# Substitutions in a nanobody against a DksA/TraR-type zinc finger protein

The target is a DksA/TraR C4-type zinc finger domain-containing protein from a Gammaproteobacteria bacterium, possibly one domain of a longer chain.

Target sequence: MEKLSNQQLAAIRKRLLQLEKNLSQQMEINRDAASIVALDQTSVGRVSRMGAIQQQSIALSTRRKTCLRLKRVQDALRALADNGYGFCEQCNELIAFERLLARPEANLCISCQNHADTKT

The binder is a 124-residue nanobody, with this starting sequence: QVQLVESGGGLVQAGGSLRLSCAASRRTLNYYLVAWFRQAPGKEREFVAKINRAGSSPTYGDSVKGRFTISRDKGKNTVYLQMDSLKPEDTAVYYCAAIRGGRSLTSAEAYAYWGQGTQVTVSS

The two are predicted to dock like this:
């Protein structure tokens, strides 16, 4: 079974650290947008309020997705530190380097990920 | 390197139960596929059970299927072997083994890390 080189792991770690920083910043920005905002109901009232509720709903959904990705990034960084990174959680095969380069927080190989997605 | 420590072995009467634990010192076991093997006197090591990194999809040797349950608790960094309906032929030294990944994971030669073993003795 092939394993990731030290150079490959270093590149992935650098990407994971940058992702963690970026996602943390997105959580800050999204928190402000996801807050309930009282709107002035005396002008364009019902239409403006409906738009604000829709925007808040989108922001909350985006925040949940960002939070989940941040958790996976943090899990991947812990796995790197423990010399356990790069293996599929389901089938235990090494995840292809090209997949890890594109999505370094991935914890399933493409085959197992496709299987999990079809069961949603 | 990961170091494995088994516990929970002992003497039990036939029909009884024991739970073995496998923990890692110095490193988390959570990133490893874990298996249990056993070795009775004068016999080769026999595959007992394995569990993937996710803690799902357990596999059992034919002689223990339906009686033994492998599980993992990622929060406690521990893998368990629940042994029910024990028989005298289950008497052996039980070993925890680990590897990060690979094929043919019911063969002892596939595993890189081993514990010292814990004795299980089942009396008639």
């Amino acid at each position: 079974m092939e394993k990731l080189s030290n150079q490959q792991l270093a590149a992935i770690r650098k990407r994971l650290l940058q992702l963690e920083k970026n996602l943390s910043q997105q959580m800050e920005i999204n928190r402000d947008a996801a807050s309930i905002v009282a709107l002035d109901q005396t002008s364009v009232g019902r239409v403006s309020r409906m738009g604000a509720i829709q925007q808040q709903s989108i922001a909350l959904s985006t925040r949940r997705k960002t939070c989940l990705r941040l958790k996976r990034v943090q899990d991947a960084l812990r796995a790197l530190a423990d010399n356990g990174y790069g293996f599929c959680e389901q089938c235990n095969e090494l995840i292809a380097f090209e997949r890890l380069l594109a999505r370094p927080e991935a914890n399933l190989c493409i085959s197992c990920q496709n299987h999990a997605d079809t069961k949603t | 390197q990961v170091q494995l420590v088994e516990s929970g072995g002992g003497l039990v009467q036939a029909g009884g139960s024991l739970r073995l634990s496998c923990a890692a010192s110095r490193r988390t076991l959570n990133y490893y596929l874990v298996a249990w093997f056993r070795q009775a006197p004068g016999k080769e090591r026999e595959f007992v059970a394995k569990i993937n990194r996710a803690g799902s999809s357990p596999t059992y040797g034919d002689s223990v299927k339906g009686r033994f349950t492998i599980s993992r608790d990622k929060g406690k960094n521990t893998v368990y072997l629940q042994m029910d309906s024990l028989k005298p032929e289950d008497t052996a030294v039980y070993y925890c083994a680990a590897i990060r990944g690979g094929r043919s994971l019911t063969s002892a030669e596939a595993y890189a890390y081993w514990g010292q073993g814990t004795q299980v003795t089942v009396s008639s």

The site runs from the end of a target helix (R78, A79, D82) into the loop from N83 to E93, which holds the zinc finger cysteines C88 and C91. Numbering is sequential along each chain and follows no antibody scheme.

All structures and effects here are computational: a prediction, not an assay, decides each outcome. Each variant is built from the running best, initially the starting design, and compared with it.

## L33K

L33K scores below the starting design. Binder L33, in CDR1, rests against target N92, and the lysine variant has no reliable placement on the target. A flexible, charged side chain may be a poor replacement for this compact nonpolar contact.

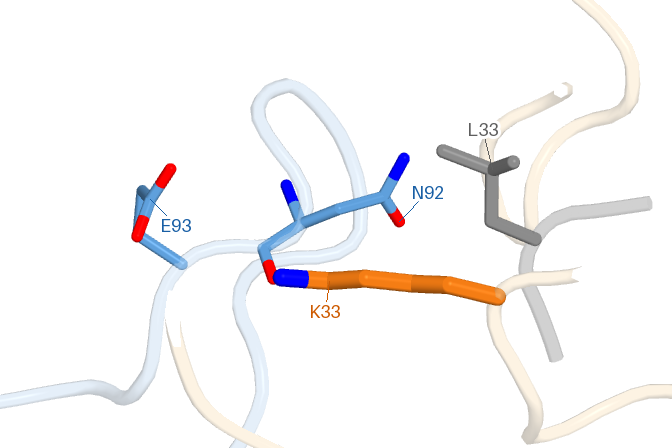
L33K near target N92 and E93, with the old side chain gray, the new one orange and target residues blue. Here and below, any dashes link polar atoms that lie close in one sampled model; the discussion ignores those that don't recur across predictions.

## Y31N and A112D

Together, Y31N and A112D are predicted to be harmful. Binder Y31, in CDR1, lies across target R78, A79, D82 and G84, while binder A112 has no lasting contact. The variant's binding mode is uncertain. Losing the broad ring is the likelier cause, though the added aspartate cannot be excluded.

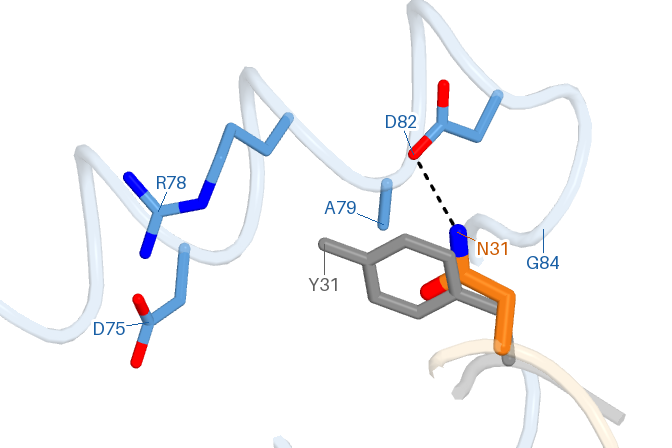
Y31N beside target R78, A79, D82 and G84.

## A54Y

A54Y is predicted to destabilize the complex. Binder A54, in CDR2, touches target E89, and their backbones share a hydrogen bond. With tyrosine, no dependable arrangement emerges, perhaps because a ring is hard to fit where the main chains come so close.

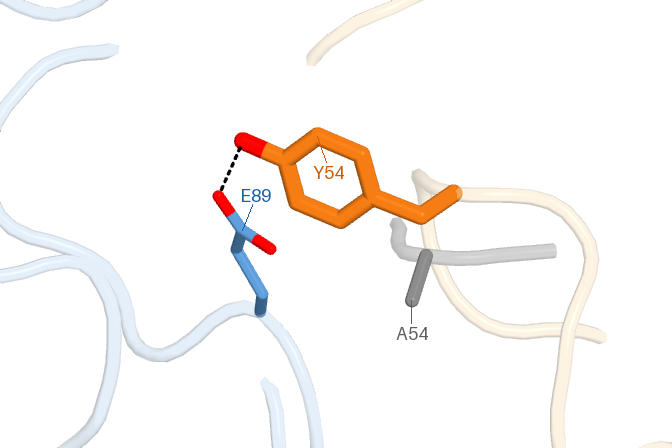
A54Y next to target E89.

## Y31F and A54P

The variant with Y31F and A54P scores below the starting design, and its position on the target is unresolved. Phenylalanine lacks the hydroxyl of the ring facing the target helix. Proline has no backbone NH and could disrupt the pairing with target E89. Either might be responsible.

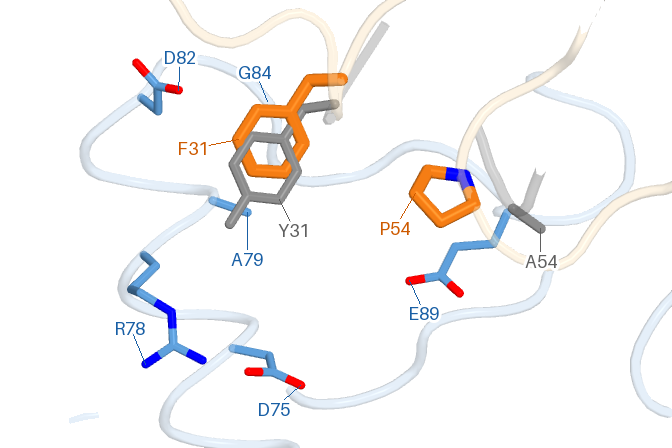
Y31F and A54P with target R78, A79, D82, G84 and E89.

## R53Y

The prediction for R53Y is a less stable complex. Binder R53, in CDR2, hydrogen-bonds to the backbone of target G84 and lies along F87 and E89. The tyrosine variant cannot be placed with confidence. Arginine's reach and positive charge probably suit this spot beside a glutamate.

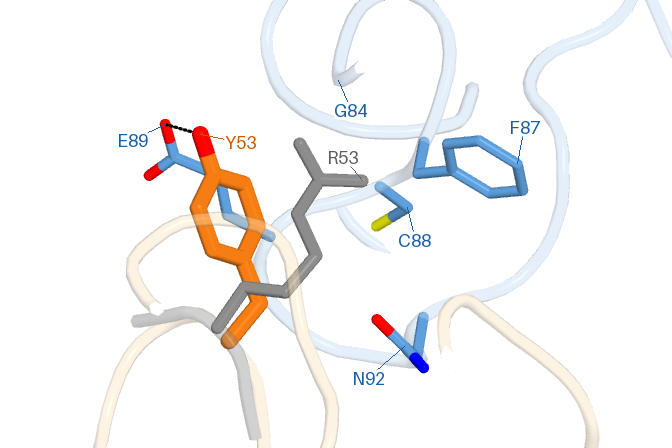
R53Y among target G84, F87, E89 and N92.

## L33F, S57G and G101P

Combining L33F, S57G and G101P is predicted to be harmful. The substitutions enlarge the side chain against target N92, remove binder S57's hydrogen bond to target Q90, and stiffen CDR3 where it grazes F87 and N92. No trustworthy geometry results, and the three effects cannot be separated.

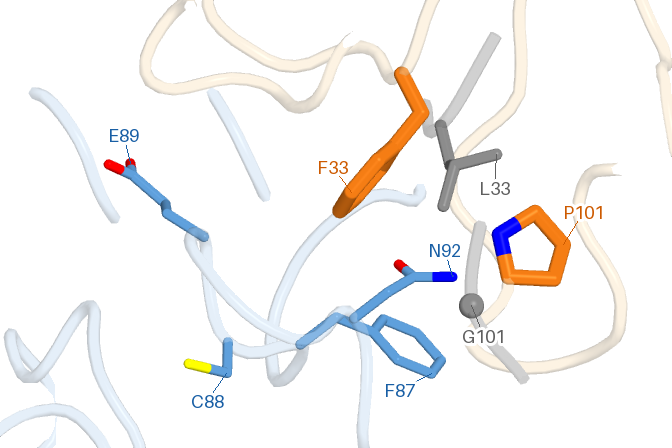
L33F and G101P near target F87, C88, E89 and N92.

## R27T and A54K

R27T with A54K scores below the starting design, which remains the running best. Binder R27 only brushes target A81, D82 and N83. A lysine at 54 might seem to complement target E89, yet the variant finds no settled position. Extra bulk there may outweigh the attraction, although R27T could also contribute.

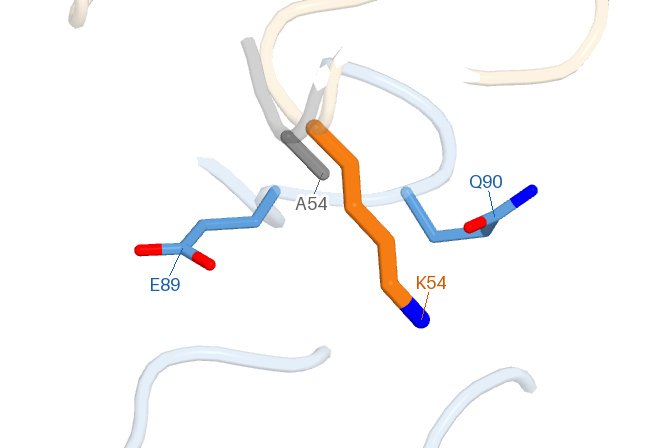
A54K beside target E89 and Q90.

## R100L

R100L scores far above the starting design and becomes the running best. In CDR3, binder R100 hydrogen-bonds to the side chain and backbone of target N83 and touches F87. Leucine gives up N83, keeps F87 and gains a backbone hydrogen bond to N92.

A compact hydrophobic group plausibly suits the phenyl ring better, without the cost of stripping water from a charge. Here, losing polar contacts accompanies a large predicted gain.

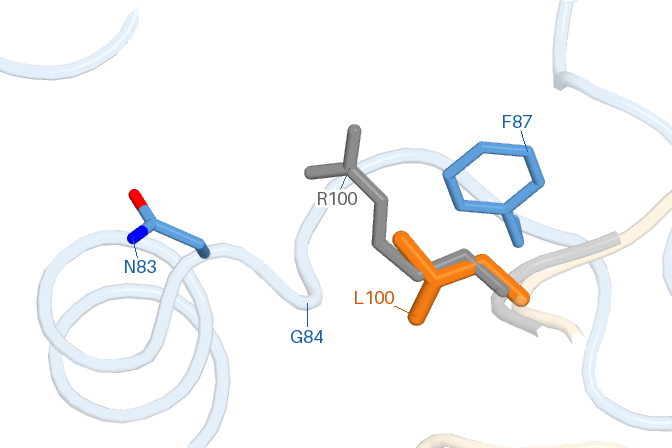
R100L with target N83, G84 and F87.

## L29I and S56T

L29I and S56T together are predicted to be helpful, and both are carried forward. Binder position 29 has no persistent target contact before or after. Threonine at 56 preserves the serine's hydrogen bond to target Q90, while binder R53 stops resting against N92. These contacts do not explain the gain, and neither substitution can be credited alone.

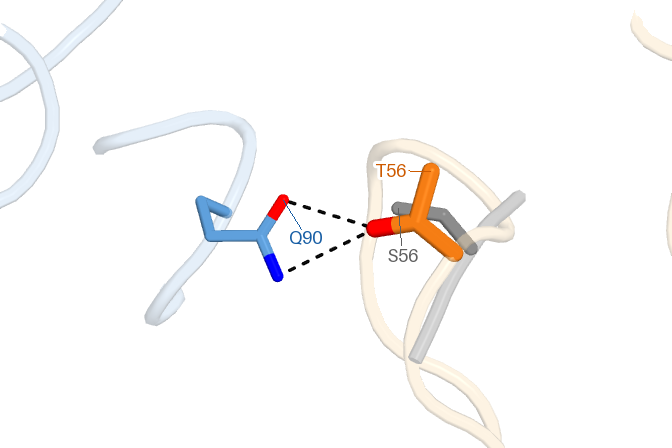
S56T next to target Q90.

## R27L, L100I and G101I

The combination of R27L, L100I and G101I is predicted to be very harmful. In the running best, binder R27 hydrogen-bonds to the backbone of target D82, L100 meets F87, and G101 skims F87 and N92. The variant has no credible docked arrangement. Leucine cannot make that side-chain bond, and adjacent β-branched residues may distort CDR3.

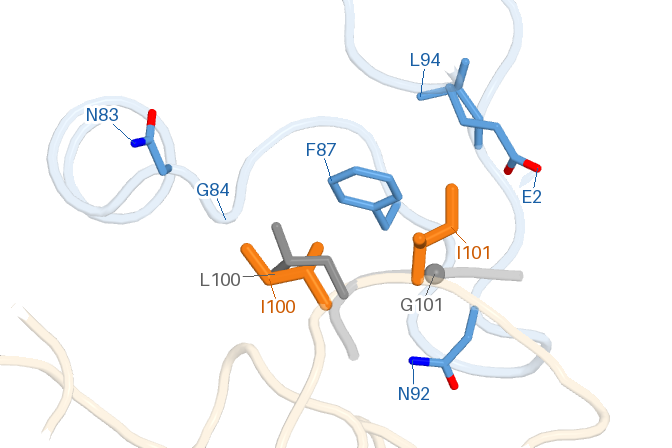
L100I and G101I near target N83, G84, F87 and N92.

## L100P

L100P scores below the running best. Proline touches target G84 and F87 but loses the backbone hydrogen bond to N92. Binder R27 and Y32 gain contacts with target D82, while Y31 loses its hydrogen bond to D82 and R53 its salt bridge to E89. Nonpolar character alone seems insufficient, and proline's rigid backbone may shift the neighboring loops.

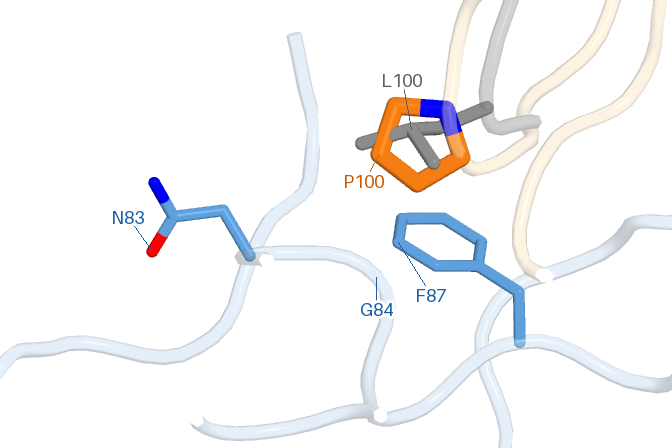
L100P with target N83, G84 and F87.

## S57R, R103K and L105A

S57R, R103K and L105A are jointly predicted to stabilize the complex, giving a new running best. Binder R57 keeps the hydrogen bond to target Q90 and also lies against it, and binder N52 gains a hydrogen bond to Q90. K103 still touches target E93 but lacks the arginine's salt bridge, and L100 loses its bond to N92. Position 105 has no lasting contact either way.

A fuller grip on Q90 may account for the gain, but no substitution is isolated.

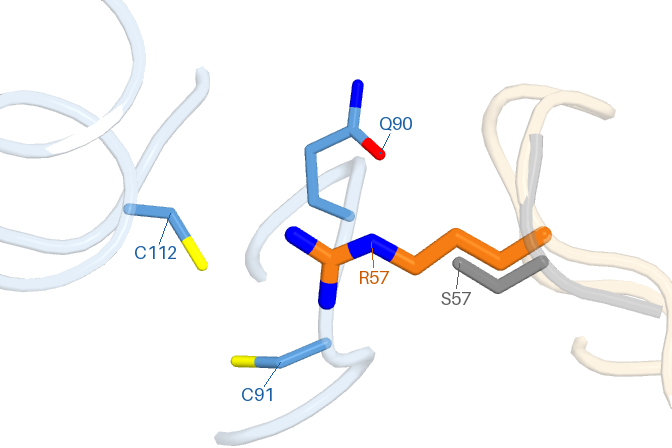
S57R near target Q90, C91 and C112.

## R53Y and G102L

With R53Y and G102L, the design scores far below the running best. Both binder positions keep their backbone hydrogen bonds to target N92, and Y53 still touches E89, but the G84 hydrogen bond and E89 salt bridge disappear. Binder K74 also loses its salt bridge to E89 and N52 a bond to Q90, while T28 gains contact with D82. Losing R53 is a likely cause, since R53Y also scores lower alone.

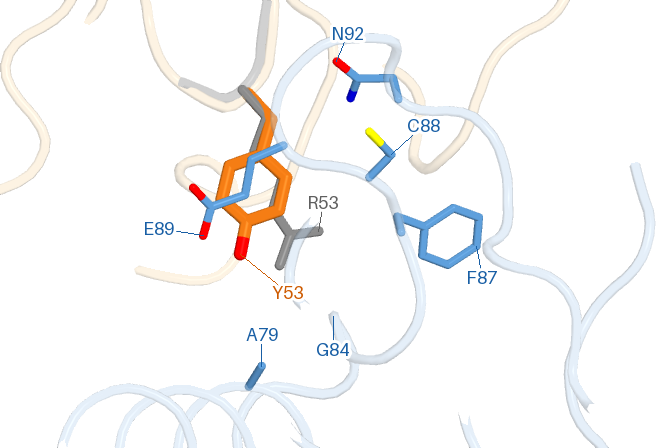
R53Y among target G84, F87, E89 and N92.

## R53Q, L100I and G101E

R53Q, L100I and G101E together are predicted to destabilize the complex greatly, leaving its geometry uncertain. Glutamine cannot form R53's salt bridge to target E89, isoleucine reshapes the contact with F87, and glutamate adds negative charge near an acidic loop. Any of these could contribute.

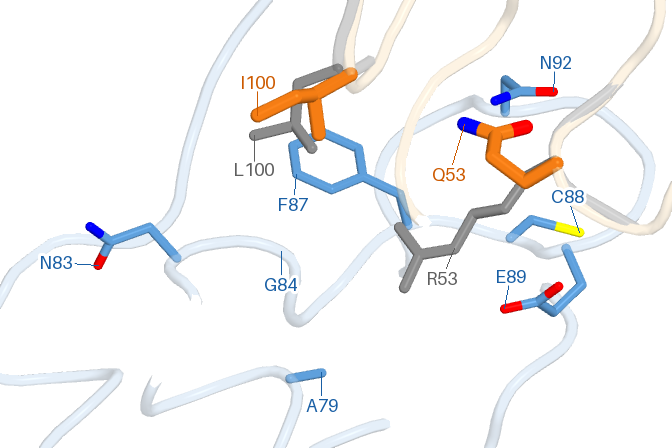
R53Q and L100I near target G84, F87 and E89, with the variant laid onto the earlier design's pose.

## T56G

On its own, T56G is predicted to be harmful. Glycine loses the threonine's hydrogen bond to target Q90. Binder N52 also loses a hydrogen bond to Q90, and neither N52 nor R57 sits snugly against it any longer. A small hydroxyl side chain at 56 appears to organize this cluster.

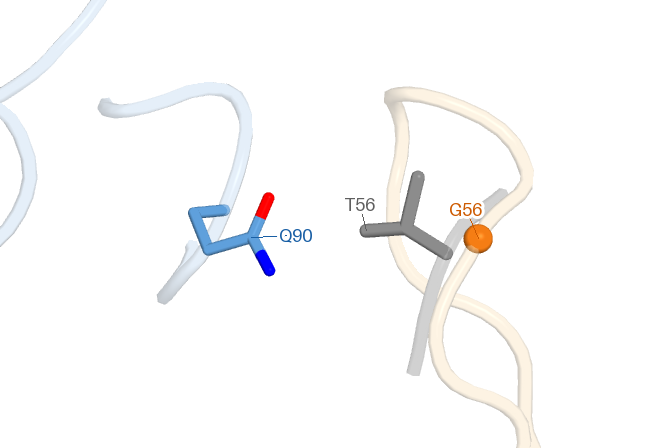
T56G next to target Q90.

## N52T, R53L and A54Y

The variant carrying N52T, R53L and A54Y scores far below the running best. Binder T52 bonds to the backbone of target E89 instead of holding Q90. L53 and Y54 still touch E89, but the hydrogen bonds at both positions vanish, as do the E89 salt bridges from R53 and K74 and R57's bond to Q90.

New contacts from binder R27 and T28 to target D82, and from G101 to N92, apparently cannot replace the CDR2 network.

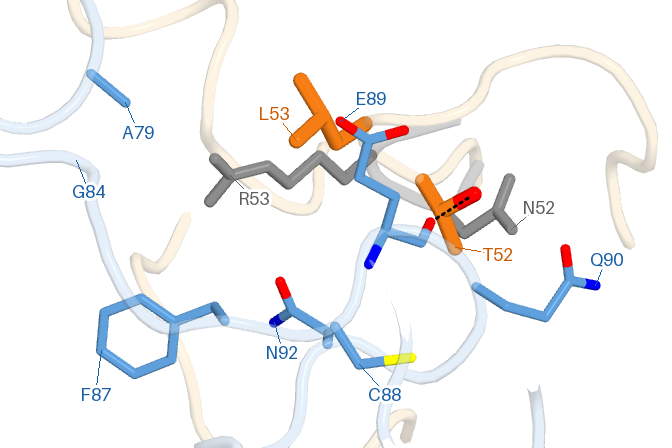
R53L and N52T with target G84, F87, E89, Q90 and N92.

## Y31N and R57G

Pairing Y31N with R57G is predicted to be strongly harmful. Binder Y31 covers target A79, D82 and G84 and hydrogen-bonds to D82, while R57 holds Q90. The variant has no well-defined position, plausibly because both ends of the interface lose support at once.

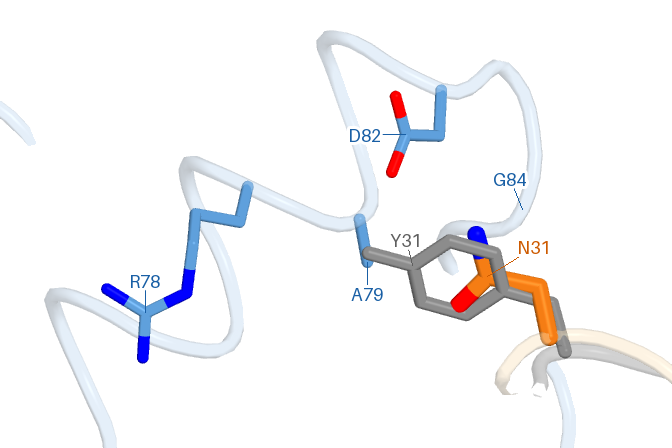
Y31N beside target R78, A79, D82 and G84.

## What this target wants from a binder

The overall best design carries L29I, S56T, S57R, R100L, R103K and L105A. It scores far above the start, and its predicted interface is moderately confident.

Final sequence: QVQLVESGGGLVQAGGSLRLSCAASRRTINYYLVAWFRQAPGKEREFVAKINRAGTRPTYGDSVKGRFTISRDKGKNTVYLQMDSLKPEDTAVYYCAAILGGKSATSAEAYAYWGQGTQVTVSS

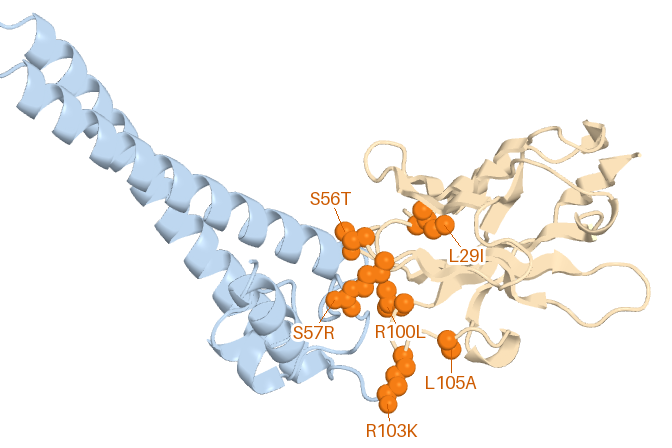
The final complex, with the target pale blue, the binder pale orange and side chains that differ from the start as orange spheres.

The predictions favor a CDR2 that follows the target's zinc finger loop closely. Binder R53 reaches the backbone of target G84 and, with framework K74, pairs with E89, while a small A54 allows backbone pairing with that glutamate. Target Q90 is best served by a polar cluster of binder N52, T56 and R57.

On either side, the favored binder residues are tyrosine at 31 against the target helix, leucine at 33 against N92 and leucine at 100 against F87, the clearest single gain. Binder G102 adds a backbone bond to target N92, and K103 touches E93.

The predictions argue against tyrosine at binder 53 or 54, lysine at 33, glycine at 56, and arginine or proline at 100. Shrinking Y31, removing the side chain at 57 and replacing G101 or G102 also look unfavorable, though these appear only alongside other substitutions.